Designing a minibinder against a bacterial DUF192 protein

Our target was a bacterial DUF192 domain-containing protein, with this sequence: MIIENKTKGTTLTNKCRVANTFFSRLKGLLGSSSLESGHGLLLVNDKSVHTFFMQFAIDIIYIDSELNVIKLYPNMVPSRMSRYVSKTAYILEVPVGTIGHTQTMVGDQLIFIDENF

We started from this 94-residue minibinder: GLSDDELLERLLESLKEFFEENPDAPKEEIIDYVFKVVFLAGIVAEGNKELYKRYKKRARKILKENGMSDEEIEEIFKEAKKQAKEFLKLMKEQ

Folding the sequences together gives this model.
């Protein structure tokens, strides 16, 4: 899956995996030593995220059901719980620095592209 | 890094923060969030019965103060601990 920032004309991830079950969302990136550039993890139907037991920091992007960015956590370190935001429909996890170099801001509109549809 | 006690303290603060910031959350969302936090606490406290017992006492107080029934709370604790053990078992097998 590809996720682009339509507002800024930048790409957030071109190798995004999807986590859509309780255990897959909670597992997240556990056991990984890093998240490679261009990769991402999209948590579907989730409103908060944790970094408990992770080995590296990530950038976190909250997205509503209309694909607007509603909250950002640049450089979220391990062993944290993010804030619960009721209107969140998706949470995107990407490498540290992705928010900055894509110029992503609250209010930007994203687009999800599933190449296998 | 952080001790198990420090991790559990962060999880307790996450419960308080949730109720403070989401006073109108629907019951389903409350149960989902509380389950996630208690599940993580079960992982953090795995193998330490005394630590988990202390965490549950403090978490129960917060949950009751915010309108959850004893029945709801005990079911969440029971199911969250069960699923935390199953999750850890699966993670070790990978």
């Amino acid at each position: 899956m590809i996720i682009e920032n339509k507002t800024k004309g930048t790409t957030l991830t071109n190798k995004c995996r999807v986590a859509n079950t309780f255990f897959s969302r909670l597992k997240g990136l556990l056991g990984s030593s890093s998240l490679e550039s261009g990769h991402g993890l999209l948590l579907v139907n989730d409103k908060s995220v944790h970094t408990f037991f992770m080995q590296f920091a990530i950038d976190i992007i909250y997205i509503d059901s209309e694909l607007n960015v509603i909250k950002l956590y640049p450089n979220m370190v391990p062993s944290r719980m993010s804030r619960y935001v009721s209107k969140t429909a998706y949470i995107l996890e990407v490498p540290v620095g992705t928010i900055g170099h894509t110029q992503t801001m609250v209010g930007d509109q994203l687009i999800f592209i599933d190449e296998n549809f | 890094g952080l001790s198990d006690d420090e991790l559990l303290e962060r999880l307790l603060e996450s419960l308080k923060e949730f109720f403070e910031e989401n006073p109108d959350a629907p019951k389903e969302e409350i149960i989902d969030y509380v389950f996630k936090v208690v599940f993580l606490a079960g992982i953090v406290a795995e193998g330490n019965k005394e630590l988990y017992k202390r965490y549950k006492k403090r978490a129960r107080k917060i949950l009751k103060e915010n309108g959850m029934s004893d029945e709801e709370i005990e079911e969440i604790f029971k199911e969250a601990k069960k699923q935390a053990k199953e999750f850890l078992k699966l993670m070790k097998e990978q």

Every structure and binding outcome here is a computational prediction, and none comes from an assay.

The first mutant combined S14W, E29Y and M91L, and it gave a large loss in predicted affinity. In the starting binder, Ser14 on helix 1 had touched the target's Met81, Glu29 on helix 2 had hydrogen-bonded to its Tyr84 and Ser86, and Met91 on helix 4 had rested against its Lys27. The mutant could not be placed reliably, so we can only suspect crowding by the new rings or the loss of those bonds.

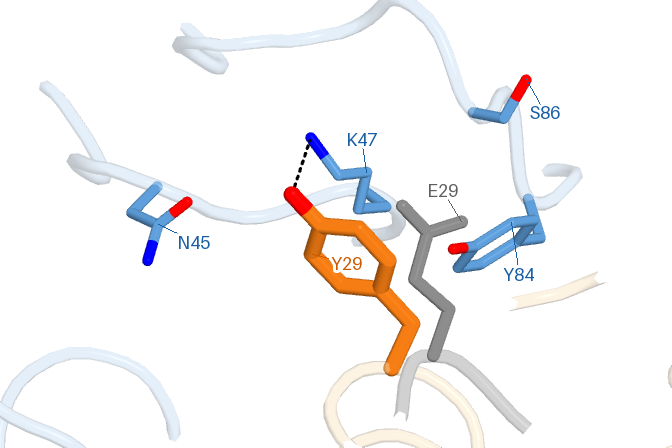
E29Y is shown with the target's Asn45, Lys47, Tyr84 and Ser86, with the old side chain gray, the new one orange and target residues blue. Dashes in these pictures mark polar contacts in a single prediction; some don't hold up in repeat predictions, and the text doesn't count them.

With E17K and F18M in helix 1, we likely had a poorer binder than the running best, still the starting design. Glu17 had formed a salt bridge with the target's Arg83, and lysine put a positive charge beside that arginine instead. Met18 kept the contact that Phe18 had made with the target's Tyr84. Repulsion is the natural suspect, though the mutations were not separated.

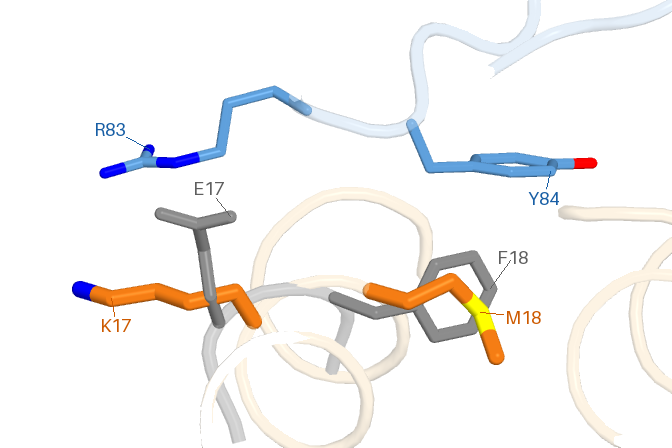
E17K and F18M are shown with the target's Arg83 and Tyr84.

Once F18M was paired with E29L, the binder was predicted to hold the target more loosely. Met18 again reached the target's Tyr84. Leu29 still touched the target's Lys47, but a hydrocarbon side chain cannot replace glutamate's hydrogen bonds to Tyr84 and Ser86. That may explain the decline, as may the loss of the ring at position 18.

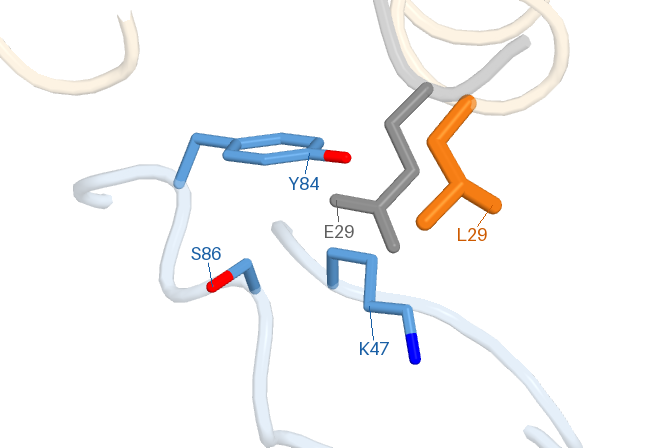
E29L is shown with the target's Lys47, Tyr84 and Ser86.

The mutant carrying R10D and E29W showed a large loss in computed affinity. Arg10, on helix 1, had lain against the target's Arg80, so on charge alone you might have expected aspartate to help. But tryptophan also removed Glu29's hydrogen-bonding carboxylate. With no trustworthy model of the complex, we could not apportion the blame.

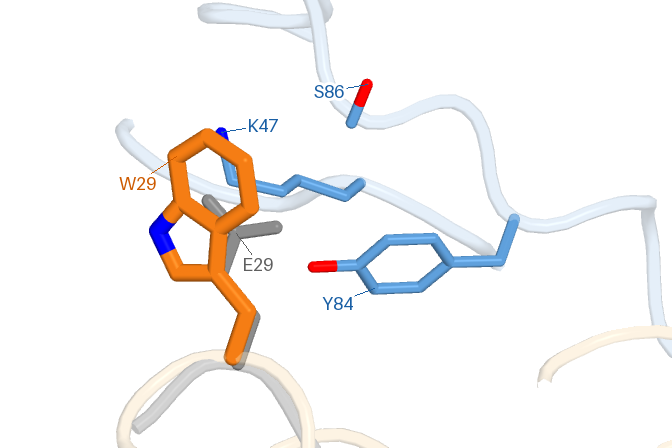
E29W is shown with the target's Lys47, Tyr84 and Ser86.

L7I, Y33F and K36Q together likely made a far poorer binder than the running best. Leu7 had nestled against the target's Phe52 and Ser79, and Tyr33 against its Ser48 and Tyr84. Lys36, on helix 2, had made a salt bridge to the target's Asp46 and hydrogen bonds to Ser48, including its backbone. Neutral glutamine cannot form that bridge, a plausible cost, although no dependable binding arrangement emerged to check it against.

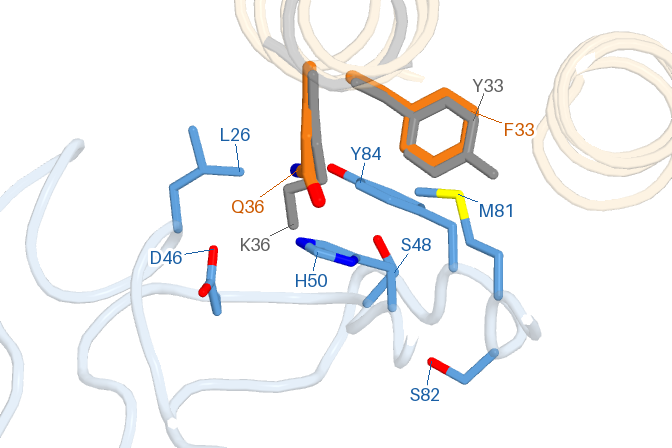
K36Q and Y33F are shown with the target's Leu26, Asp46, Ser48, His50, Met81, Ser82 and Tyr84.

With S14M and Y33I, the binder was expected to bind much more loosely. Met14 reached beyond the target's Met81 to Phe52 and Arg80, while Ile33 traded Ser48 and Tyr84 for Met81. The binder's Glu17 also lost its salt bridge to Arg83, and Glu29 picked one up. Perhaps the mutations shifted the fit, and the added contacts did not pay for it.

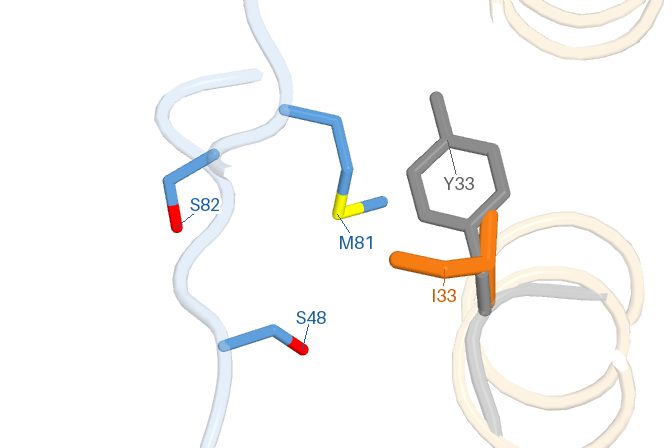
Y33I is shown with the target's Ser48, Met81 and Ser82, with the old binder laid onto the new pose.

Next came E21G with Y33N, and a steep loss in predicted affinity. Glu21, on helix 1, had formed another salt bridge with the target's Arg83. Glycine removes that charge and tends to loosen a helix, while asparagine removes the ring that lay against the target's Tyr84. Either could matter, but the mutant's position on the target was too uncertain to say.

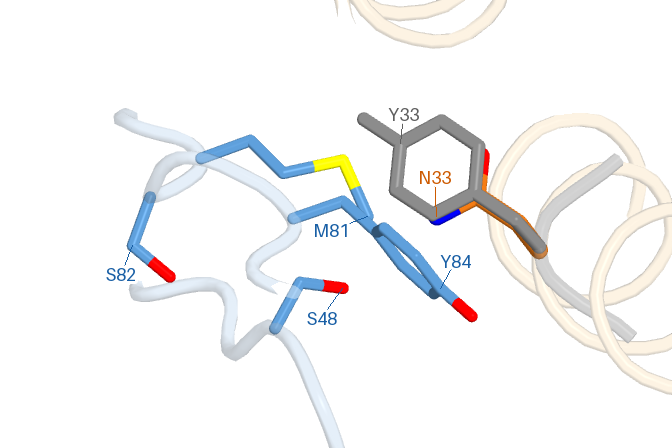
Y33N is shown with the target's Ser48, Met81, Ser82 and Tyr84.

E21D and Y33F in the binder likely made it better than the running best. The shorter Asp21 kept the salt bridge to Arg83. Phe33 left the target's Ser48 but stayed against Tyr84 and added Met81, and the binder's Leu40 now reached the target's Leu26. A ring without a hydroxyl may suit this greasy patch. We carried both mutations forward. Notice that Y33F had appeared in an earlier mutant, whose collapse now pointed toward K36Q or L7I.

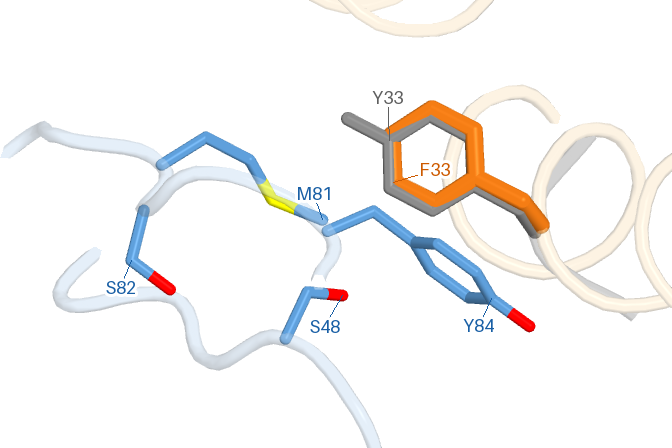
Y33F is shown with the target's Ser48, Met81, Ser82 and Tyr84.

Once E17D, G42N and L90M were added, the binder was predicted to bind more tightly. Asp17 preserved the salt bridge to the target's Arg83, and Met90, on helix 4, lay against the target's Phe23 as leucine had. Position 42, on helix 2, made no lasting contact before or after. The contacts do not explain this gain, but all three mutations joined the running best.

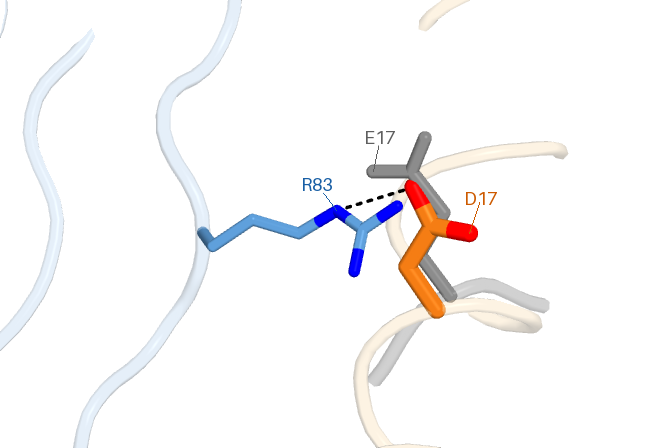
E17D is shown with the target's Arg83.

The pair V44W and Q94E brought a loss in computed affinity. Val44, on helix 2, had fitted against the target's Phe52 and Phe53, whereas tryptophan only grazed Phe52. At the binder's C-terminus, Glu94 turned a hydrogen bond with the target's Lys27 into a salt bridge. That looks favorable, so the likelier problem was a ring too large for valine's place.

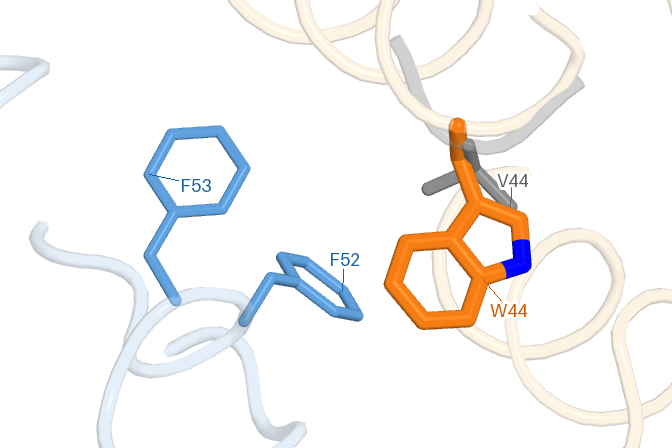
V44W is shown with the target's Phe52 and Phe53.

With R10V and I43L, we likely had a better binder than the running best. Val10 still touched the target's Arg80, now without a clash of positive charges, and it also reached Phe52. Leu43, on helix 2, met the target's Phe53 just as isoleucine had. Relieving repulsion while adding hydrophobic contact is an appealing explanation, though Leu43 may have contributed. This mutant became the running best.

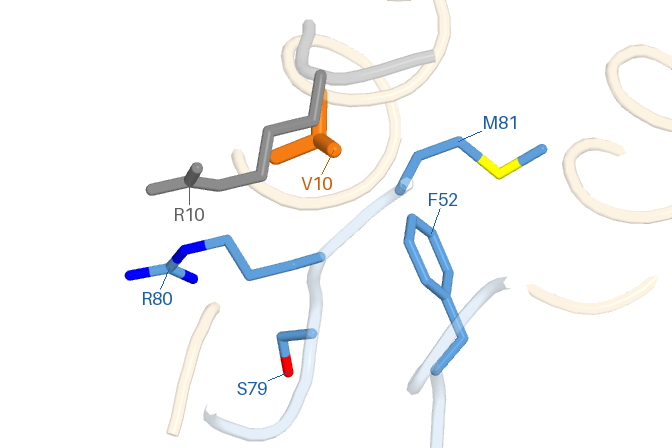
R10V is shown with the target's Phe52, Ser79, Arg80 and Met81.

After F39V and E79Q, the binder was expected to bind about as before. Phe39, on helix 2, had spanned the target's Phe22, Phe23 and Leu26, and valine kept only Phe22. Position 79, on helix 4, had no persistent contact either way. The binder's Gln83 and Phe87 gained contacts with the target's Phe22 and Leu30, respectively, which may have compensated. We kept the running best.

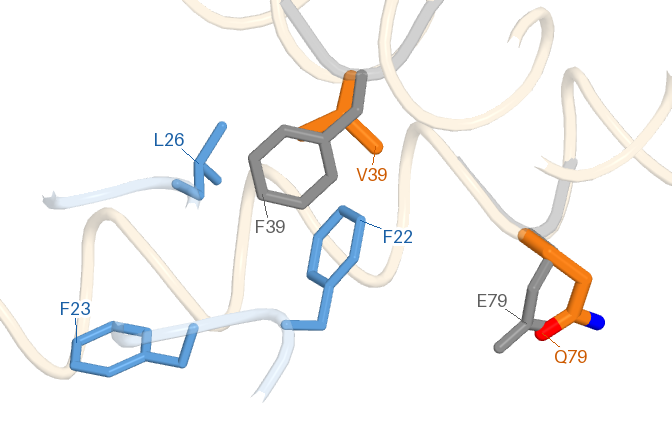
F39V and E79Q are shown with the target's Phe22, Phe23 and Leu26.

The mutant with F35W and F87A showed a loss in predicted affinity. On helix 2, Trp35 extended phenylalanine's contact with the target's Phe22 to Phe23. On helix 4, Ala87 gave up the contacts Phe87 had made with Phe23 and Lys27. The binder's Glu29 and Lys36 also lost some hydrogen bonding. Removing one ring may have left a gap while enlarging the other disturbed the fit.

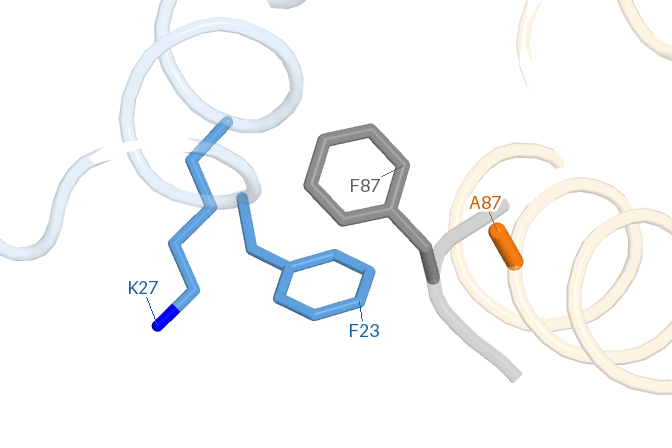
F87A is shown with the target's Phe23 and Lys27.

F39V with E50K was likely on par with the running best, which stayed in place. Position 50, on helix 3, made no regular contact with either charge. Val39 again kept only the target's Phe22, and the binder's Phe87 again gained Leu30. Seeing this twice suggests that a smaller hydrophobic residue can serve at position 39.

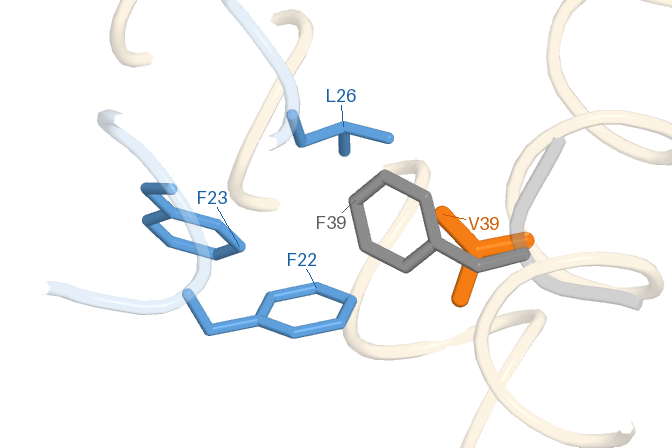
F39V is shown with the target's Phe22, Phe23 and Leu26.

Once D17Y, L40K and L43I went in, the binder was modelled to bind far more loosely. Tyr17 touched the target's Arg83 but could not form a salt bridge. Leu40 had sat among the target's Leu26, His50 and Met81, and lysine kept only His50. Nearby, the binder's Lys36 lost its hydrogen bonds to Ser48. Ile43 simply restored the starting residue against Phe53, so the lost bridge and a charge in a hydrophobic site seem the likelier causes.

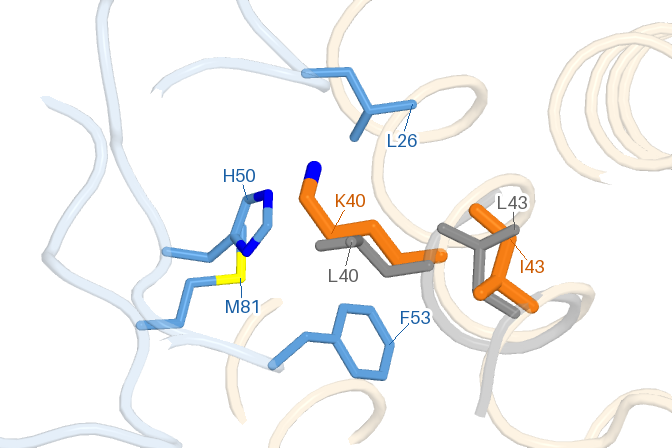
L40K and L43I are shown with the target's Leu26, His50, Phe53 and Met81.

Three helix 2 mutations, E29A, F35L and F39K, gave a loss in computed affinity. Ala29 lost the hydrogen bonds to the target's Tyr84 and Ser86 and only brushed Tyr84. Leu35 no longer held the target's Phe22, and Lys39, unlike the earlier valine, let go of Phe22, Phe23 and Leu26 entirely. Both polar and hydrophobic contacts went, and either loss could account for the result.

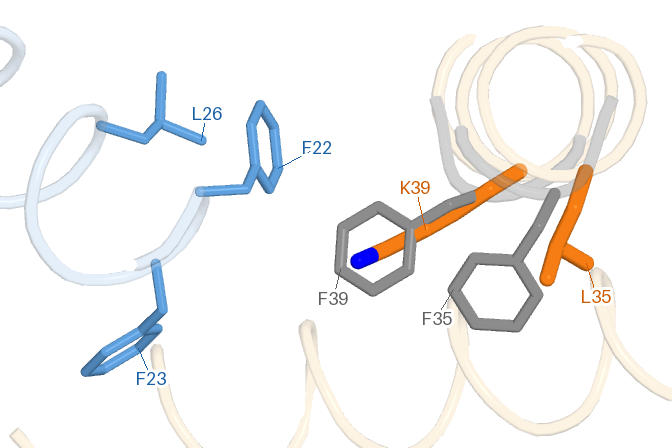
F39K and F35L are shown with the target's Phe22, Phe23 and Leu26.

F18Y and F35M in the binder likely made it poorer than the running best. Tyr18 stayed against the target's Tyr84, but the binder's Asn22 lost its hydrogen bond to that residue's backbone, and Glu29 lost its bonds to Tyr84 and Ser86. Met35 scarcely reached the target's Phe22. The added hydroxyl may have upset that polar network, or methionine may have been a poor substitute for a ring.

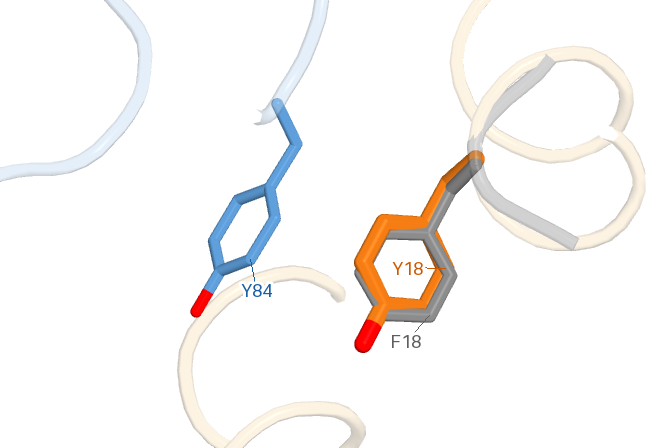
F18Y is shown with the target's Tyr84.

The overall best, then, carried R10V, E17D, E21D, Y33F, G42N, I43L and L90M. Its interface was modelled with confidence, and it was predicted to bind far better than the starting design.

Here is its sequence: GLSDDELLEVLLESLKDFFEDNPDAPKEEIIDFVFKVVFLANLVAEGNKELYKRYKKRARKILKENGMSDEEIEEIFKEAKKQAKEFLKMMKEQ

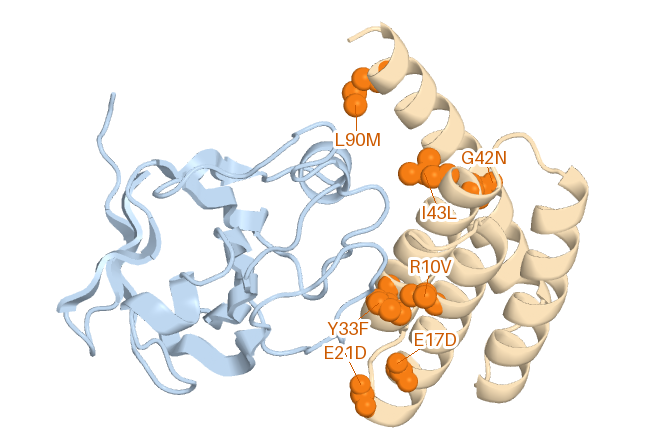
The whole final complex is shown with the target pale blue, the binder pale orange and the side chains that differ from the start as orange spheres.

So what does this target want? Bearing in mind that the mutations always came in groups, the predictions favor hydrophobic side chains over two patches. Against the target's Phe52, Phe53 and Met81, they favor the binder's aliphatic Leu7, Val10, Leu11, Leu40, Leu43 and Val44. Against the target's Phe22, Phe23, Leu26 and Lys27, they favor the binder's Phe35, Phe87, Met90 and Met91, with phenylalanine or valine at 39. The target's Tyr84 is best flanked by phenylalanines at binder positions 18 and 33.

Around those patches, the predictions favor matched polar partners: acids at binder positions 17 and 21 for the target's Arg83, Glu29 for its Tyr84 and Ser86, and Lys36 for its Asp46 and Ser48. They argue against positive charge near the target's Arg80 and Arg83, lysine at binder positions 39 and 40, bulky replacements at 14, 29 and 44, and giving up the rings at 33, 35 and 87.